The target was a cyclic-phosphate processing Receiver domain-containing protein.

Target sequence: MSYDMFLDDERLPPTNRPGKPERDWVIVRSYQQAVDYIEENGFPRFISFDHDLGEAKETGYDFAKWLISQDIDKMWMPEDFDFYVHSQNPIGKLNIEKAFESYFNYLEMQSEKL

The site ran from a largely basic loop (R17 to R23), across an acidic and aromatic loop and strand (M77 to Y84), to a helical face where glutamates surrounded F104 and L107. The binder was an antibody Fv.

Starting sequences: VH: QVQLQESGPGLVKPSETLSLTCTVSGGSVLIYDHYLGWIRQPPGKGLEWIGSIYDFERAYYNPSLKSRVTISVDTSKNQFSLKMNSMTAADTAVYYCARLERVVIGGGKEKVSRFFQYWGQGTLVTVSS VL: QSALTQPPSVSGAPGQRVAISCTGSSALIGGGRGVHWYQQLPRTAPKLLIYGNSNRASGVPDRFSGSQSGTSASLVITGLQPEDEADYFCQSHYERTKRAVFGTGTKVTVL

Structure prediction before any mutation:
């Protein structure tokens, strides 16, 4: 069963946003909680990322890299997977966005070689 | 009835920045499941997708143009815009704004059709010294 | 170079049948993606004819039909009319990147 994930150490997902869907979020508060949930329940259809996850623990960018590394091996990510970065950290946001962009471009290039 | 209209200069000098605006009437730029996009067509040639913006927060671009293109939305004016840097003669084209519709086929949310239902009339942009 | 290939031109006499192919990889056609078709009359904006392989847009005559098999899609015009003389484009997308891809285009000439 598909689900949407909200990664943030403190905040709750926004509700009642004009022009946006209401989502039944699975809220995870840390890198490890996100990883554990996915290993048990499968890859989500959508993720909203924070970058800074409290103290000196893995970041949202570390989680994005983990997701990509898993998909390289498992081809697990839904084709319609999409994401948003709700972080106010501009470097973290850019890094997450570029990681997925680079990976999706790679997958697109590989699909055209076949 | 949803209508789109391009506006901006018809003539741009080489190396300068093109700036176009699309005004939407009869509908809102703030609609989930709808992208706002730019497509161009060199005279006598085919259609080339430039980019689209989804929910006005994330833009997606043609990889061949990505380094010099920005798409943005002005919700207060119900408009969206295209900026394209470093114009050359090869960029001479009719520029269209369009609204992309999203339709889920059958009951499954995993099968998504994305097509351009509403188009502006187009504006010719000539890049000439 | 577009990843969706169409014949450059096709022709037919009034009343005849013409078919336009659109071929690509399984990433674009036949992998759960719909192929869409547009008509572009001279000096006008493209107009949607078919979406999701076979669904006619509102106001499009029954003589236009679309289908998909394997990694190929087809637009068929039966009962060809003089006003059908136009350019026709197929379109699909890559879902992961949201990248829209238009076919190379086909000019239909009515003899």
């Amino acid at each position: 069963m598909s689900y949407d994930m909200f990664l943030d150490d403190e905040r709750l997902p926004p509700t009642n946003r004009p022009g946006k869907p209401e989502r039944d979020w699975v809220i995870v508060r840390s890198y490890q909680q996100a990883v554990d949930y996915i290993e048990e329940n499968g890859f989500p259809r959508f993720i909203s990322f924070d970058h800074d996850l409290g103290e000196a623990k893995e970041t949202g960018y570390d989680f994005a890299k983990w997701l990509i590394s898993q998909d390289i091996d498992k081809m697990w990510m839904p084709e319609d997977f999409d994401f948003y970065v709700h972080s106010q950290n501009p470097i973290g946001k850019l890094n997450i966005e570029k990681a997925f962009e680079s990976y999706f471009n790679y997958l697109e290039m590989q699909s055209e070689k076949l | 009835q949803v209508q789109l209209q391009e506006s901006g200069p018809g003539l741009v000098k080489p190396s300068e920045t093109l700036s176009l605006t699309c005004t939407v009437s009869g509908g809102s730029v703030l609609i989930y499941d709808h992208y706002l996009g730019w497509i161009r067509q060199p005279p006598g040639k085919g259609l080339e997708w430039i980019g689209s913006i989804y929910d006005f927060e994330r833009a997606y671009y043609n990889p061949s143009l990505k380094s010099r293109v920005t798409i943005s939305v002005d919700t207060s004016k119900n408009q969206f815009s295209l900026k394209m840097n470093s114009m050359t003669a090869a960029d001479t084209a009719v520029y269209y704004c369009a609204r992309l519709e999203r339709v889920v086929i059958g009951g499954g949310k995993e099968k998504v059709s994305r097509f351009f239902q509403y188009w502006g009339q187009g504006t010719l942009v000539t890049v000439s010294s | 170079q577009s990843a969706l290939t169409q014949p450059p031109s096709v022709s037919g006499a009034p009343g005849q049948r013409v078919a336009i192919s659109c071929t690509g990889s399984s990433a674009l056609i036949g992998g759960g993606r719909g192929v869409h078709w547009y008509q572009q009359l001279p000096r006008t904006a493209p107009k949607l004819l078919i979406y999701g392989n076979s669904n006619r847009a509102s106001g499009v005559p029954d003589r236009f039909s679309g289908s998909q098999s394997g990694t190929s899609a087809s637009l068929v015009i039966t009962g060809l009319q003089p006003e059908d003389e136009a350019d026709y484009f197929c379109q699909s997308h890559y879902e992961r990147t949201k990248r829209a891809v238009f076919g190379t285009g086909t000019k239909v000439t009515v003899l």

Heavy and light chain residues carry the prefixes H: and L:, and target residues have none. Numbering is sequential along each chain and follows no antibody scheme. All structures were computed, and every verdict on binding came from a predicted interface, not a measurement. At each step, a script mutated the best design so far, called the baseline.

Step 1, L:Y94H in CDR-L3, came out behind the starting design in the prediction. The tyrosine had rested against E108 and E112 and hydrogen-bonded to E112. Histidine is shorter and may not span that distance, but the mutant could not be placed reliably, so its contacts remained unknown.

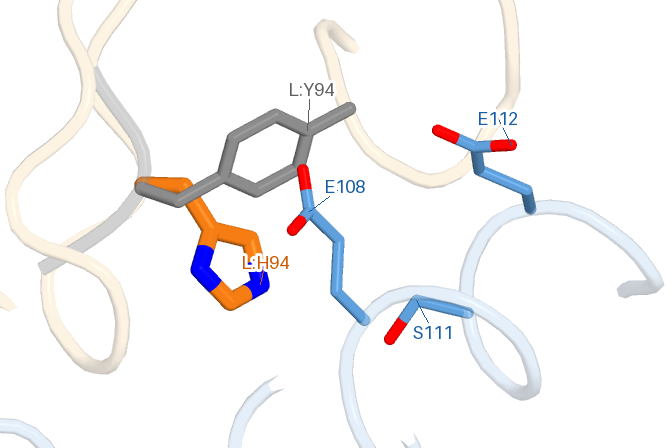
L:Y94H beside E108, S111 and E112, with the old side chain gray, the new one orange and target residues blue. Here and below, any dashes link polar atoms that lie close in one sampled model; the discussion ignores those that don't recur across predictions.

In step 2, H:Y32D in CDR-H1 was predicted to improve binding and became the baseline. The tyrosine had touched P21 and made a backbone hydrogen bond with G19, whereas the aspartate lay against K20 and P21. A negative charge plausibly suited this basic loop. Elsewhere, H:K66 stopped packing against E101.

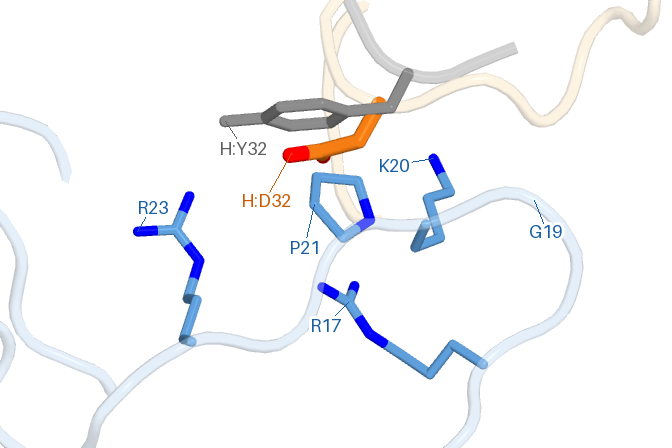
H:Y32D with R17, G19, K20, P21 and R23.

L:K98H in CDR-L3, step 3, scored below the baseline and was dropped. A salt bridge to D82 became a hydrogen bond from a mostly neutral histidine. The lost charge pairing probably outweighed the packing gained by H:K66 on E101 and by L:R96 on M77.

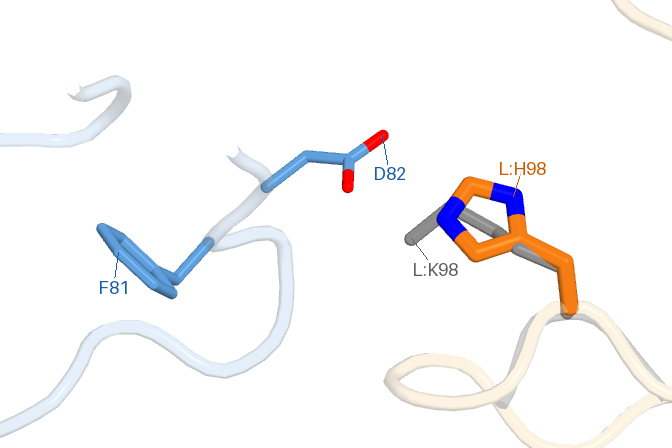
L:K98H next to F81 and D82.

Step 4 combined H:D55S and H:R58H in CDR-H2 with L:R96Q in CDR-L3, and the predicted effect was negative. Serine gave up the aspartate's salt bridges to R17, K20 and R23. Histidine still touched F83, but lost the hydrogen bond to its backbone and the salt bridge to D82. Glutamine stayed against F104 and L107 without reaching E79 or the backbone of M77 and P78. The bridge from L:K98 to D82 also disappeared. No single mutation could be blamed, and none was kept.

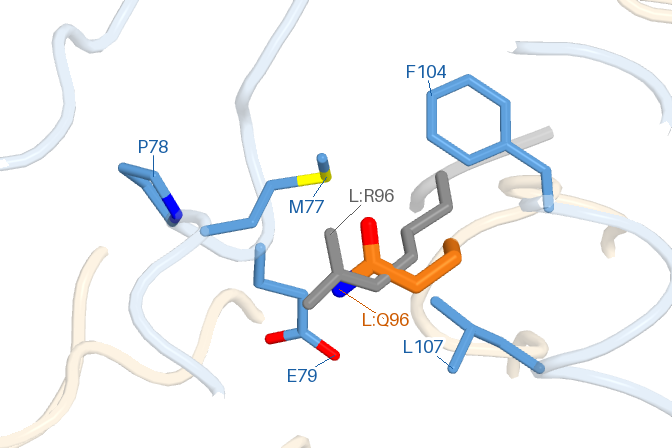
L:R96Q among M77, P78, E79, F104 and L107.

Step 5, L:Y94D, was predicted to diminish binding and was discarded. Aspartate replaced the tyrosine's hold on E108 and E112 with no lasting contact, as might be expected of a short acid facing glutamates. Although L:R99 gained packing on E108, L:S25 lost its hydrogen bond to E112, and L:R33 and L:E95 lost contacts with E79.

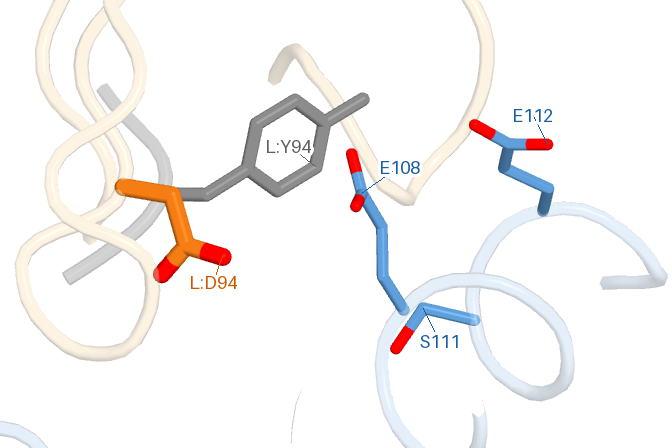
L:Y94D facing E108, S111 and E112.

With H:R58A, step 6 came out behind in the prediction. The arginine had paired with D82, leaned on F83 and hydrogen-bonded to the F83 backbone. Alanine, small and uncharged, did none of this, and H:D32 no longer packed against K20. The arginine stayed.

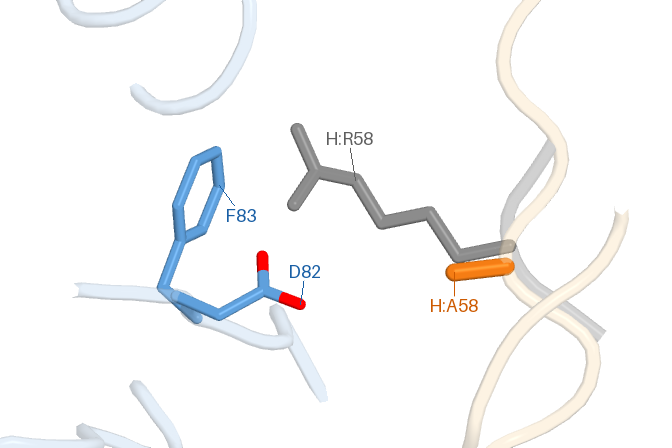
H:R58A beside D82 and F83.

Step 7, H:R58I, scored far below the baseline and was rejected. Isoleucine could not supply the arginine's polar bonds to D82 and F83, but neither could alanine. No dependable model of the complex emerged, which left the larger penalty unexplained.

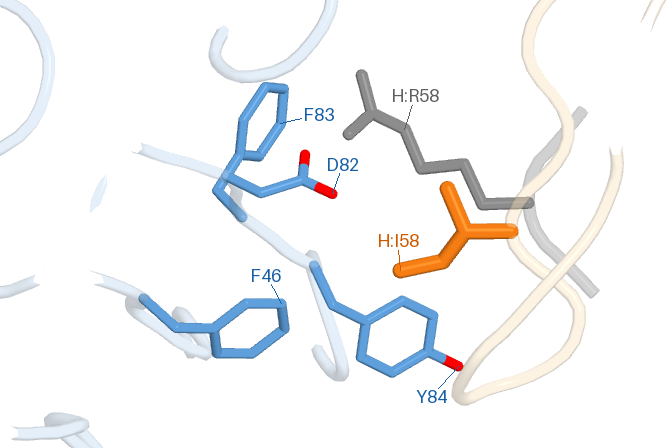
H:R58I with F46, D82, F83 and Y84.

Step 8 made H:D32Y and H:D33Y in CDR-H1 and H:Y54N in CDR-H2, which together were predicted to boost binding greatly. All were carried forward. The binder shifted on the target, and the restored H:Y32 hydrogen-bonded to D4 and lay against P21 and R23, where the aspartate had met K20 and P21. H:D33 had only grazed P21, but H:Y33 nestled against R45, F46 and D80 and hydrogen-bonded to the backbone of R45, D80 and D82. H:N54 bonded to D82, whereas the tyrosine there had found no steady partner.

Elsewhere, H:L30 reached P21, H:Y35 bonded to D82 and H:F56 met R23, while H:R58 lost its bond to the F83 backbone and L:K98 its bridge to D82. The gain could not be divided among the mutations. The reversal of step 2 suggested, without proving, that the preference at H:32 depended on the pose and its neighbours.

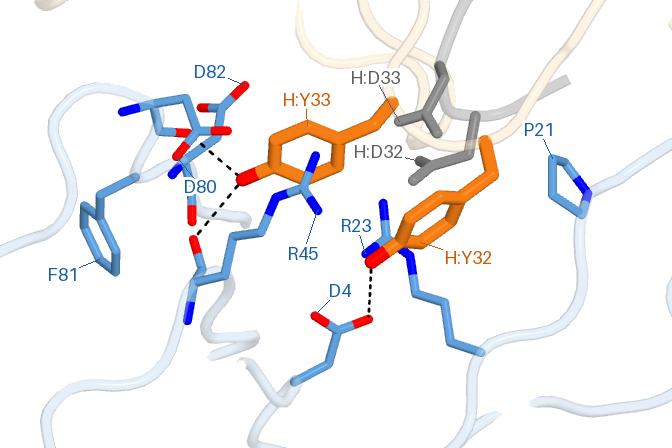
H:D32Y and H:D33Y near D4, P21, R23, R45, D80 and D82, with the old binder laid onto the new pose.

The predicted effect of step 9, L:R99E in CDR-L3, was negative, and the baseline stood. Reversing the charge removed a salt bridge to E108 and left the glutamate without a stable contact, probably through repulsion. L:T97 also lost its hydrogen bond to E108, and a new bridge from L:R33 to that residue evidently did not compensate.

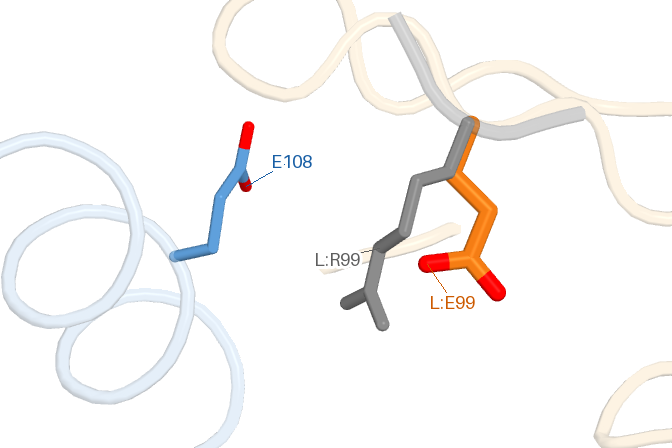
L:R99E opposite E108.

In step 10, H:R58M was predicted to impair binding and was set aside. Methionine preserved the packing on F83 but not the salt bridge to D82. Along with the earlier substitutions here, this suggested that nonpolar contact was insufficient and that the position favored a long, positively charged side chain.

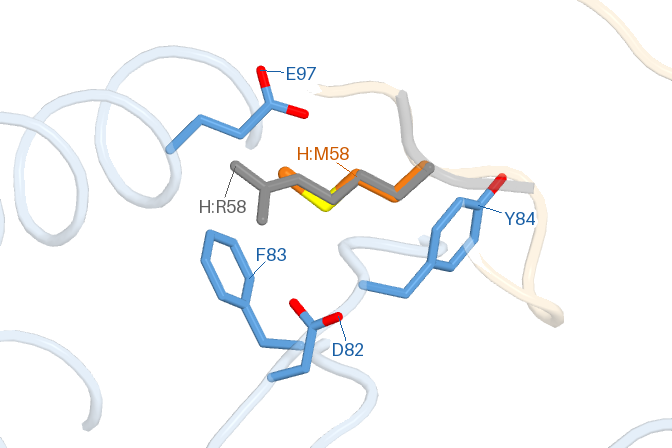
H:R58M with D82, F83, Y84 and E97.

Step 11, L:A27F in CDR-L1, scored about level with the baseline and was not adopted. Alanine had touched S111 and E112, and phenylalanine extended the contact to E108. A ring laid on such a polar surface may have had little hydrophobic area to bury.

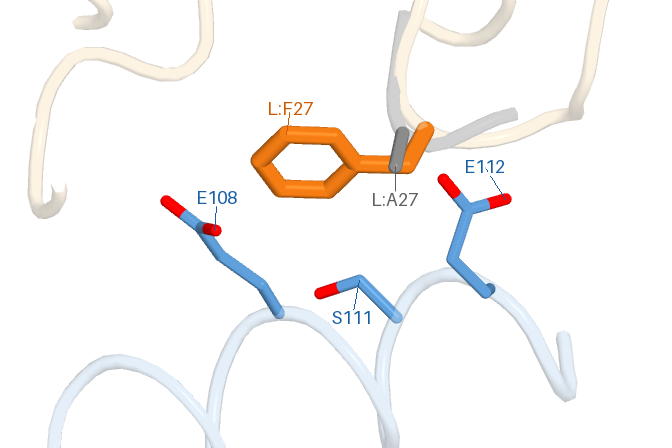
L:A27F alongside E108, S111 and E112.

H:Y33E, H:Y60H (CDR-H2) and L:S26I (CDR-L1), made together in step 12, came out behind in the prediction. H:E33 traded the tyrosine's packing and backbone hydrogen bonds for a salt bridge to R45. H:H60 only brushed D82, to which the tyrosine had hydrogen-bonded, and L:I26 exchanged a bond to the S111 backbone for contact with L114. H:F56 also left R23. The new contacts apparently did not repay the losses, though the individual effects were not separated, and the set was dropped.

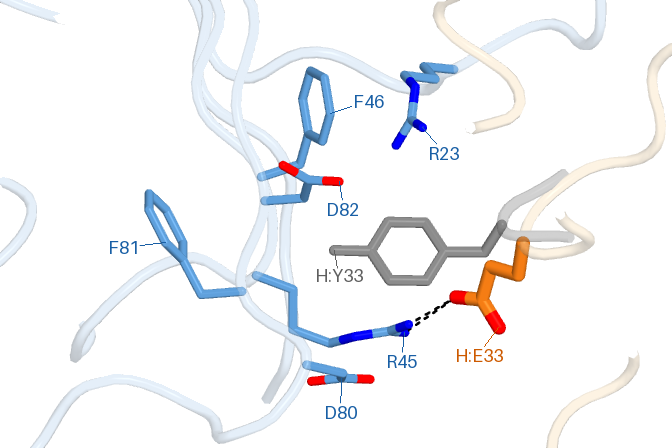
H:Y33E among R23, R45, F46, D80, F81 and D82.

H:F56Y in CDR-H2, step 13, scored above the baseline and was carried forward. Both rings lay against R23, W25, F46 and Y84, so the contacts did not explain the gain. A hydroxyl may have suited the partly polar rim of this aromatic patch, but no new hydrogen bond from it was seen.

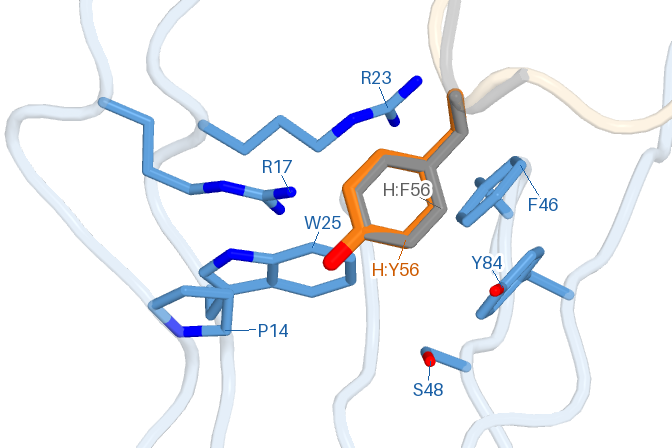
H:F56Y with R23, W25, F46, Y84 and neighbouring target residues.

Step 14, H:K111R in CDR-H3, left predicted binding essentially unchanged, and the lysine was retained. Either side chain only skimmed E79, consistent with a conservative swap at the edge of the interface. A salt bridge that H:R58 made with E97 in this baseline vanished at no evident cost.

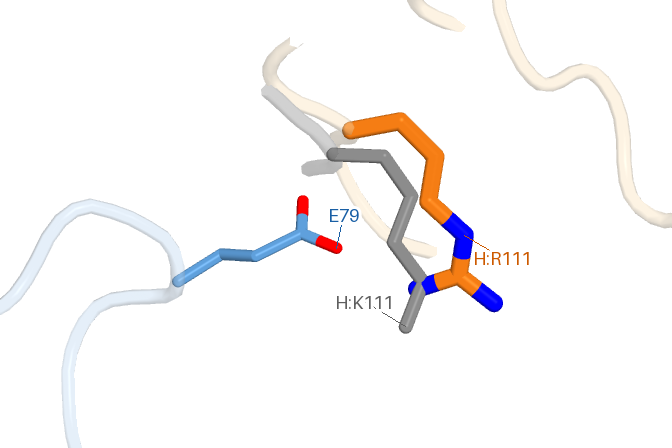
H:K111R near E79.

For H:V104T in CDR-H3, step 15, the predicted effect was about neutral, so the baseline stood. Neither valine nor the similarly shaped threonine held any contact with the target. H:R58 lost its bridge to E97 and gained packing on Y84, while L:R96 gained packing on E79.

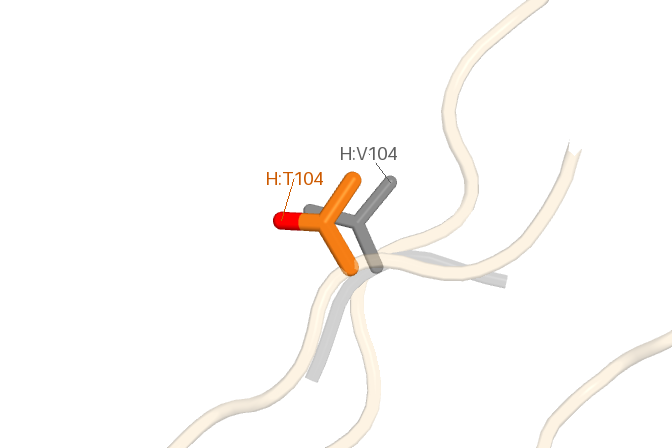
H:V104T, with no target residue close enough to be drawn.

Step 16, H:Y33S, was predicted to diminish binding and was not kept. Serine maintained neither the packing on R45, F46 and D80 nor the hydrogen bonds to the target backbone, and H:R58 switched its salt bridge from E97 to D82. This single mutation supported a role for H:Y33 itself: the ring probably both filled space and carried the hydroxyl within reach of its partners.

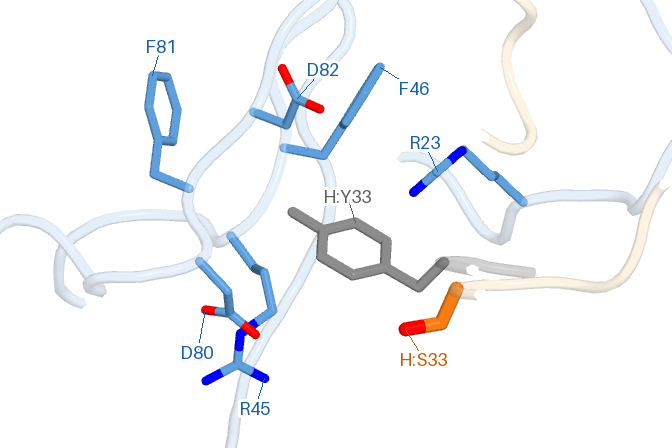
H:Y33S among R23, R45, F46, D80, F81 and D82.

The best design was that of step 13, which came out far ahead of the start in the prediction and had a confidently modelled interface. It carried H:D33Y, H:Y54N and H:F56Y, with H:32 back at its original tyrosine.

Final sequences: VH: QVQLQESGPGLVKPSETLSLTCTVSGGSVLIYYHYLGWIRQPPGKGLEWIGSINDYERAYYNPSLKSRVTISVDTSKNQFSLKMNSMTAADTAVYYCARLERVVIGGGKEKVSRFFQYWGQGTLVTVSS VL: QSALTQPPSVSGAPGQRVAISCTGSSALIGGGRGVHWYQQLPRTAPKLLIYGNSNRASGVPDRFSGSQSGTSASLVITGLQPEDEADYFCQSHYERTKRAVFGTGTKVTVL

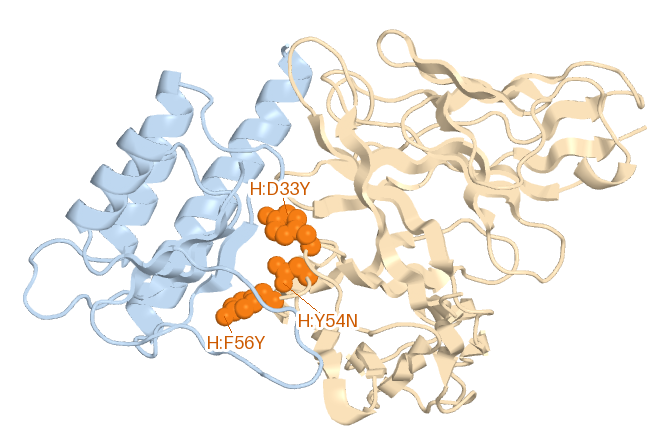
The whole final complex, with the target pale blue, the binder pale orange and side chains that differ from the start as orange spheres.

Overall, the predictions favored tyrosines at the centre of the site: H:Y33 to pack against R45, F46 and D80 while bonding to the target backbone, and H:Y56 to cover R23, W25, F46 and Y84. In the final model, H:Y35, H:N54 and H:Y60 supplied hydrogen bonds to D82, the acids H:D55 and H:E57 paired with the basic loop, and L:R96 linked the backbone of M77 and P78 to F104 and L107, although none of these was tested alone. Toward the acidic strand and helical face, the predictions favored arginine at H:58 and L:99, tyrosine at L:94 and, at least in the earlier pose, lysine at L:98. They disfavored acids facing E108 and E112, uncharged replacements for H:R58, and smaller side chains in place of H:Y33 or L:Y94. Extra bulk at L:27 and conservative changes at H:104 and H:111 brought no predicted benefit.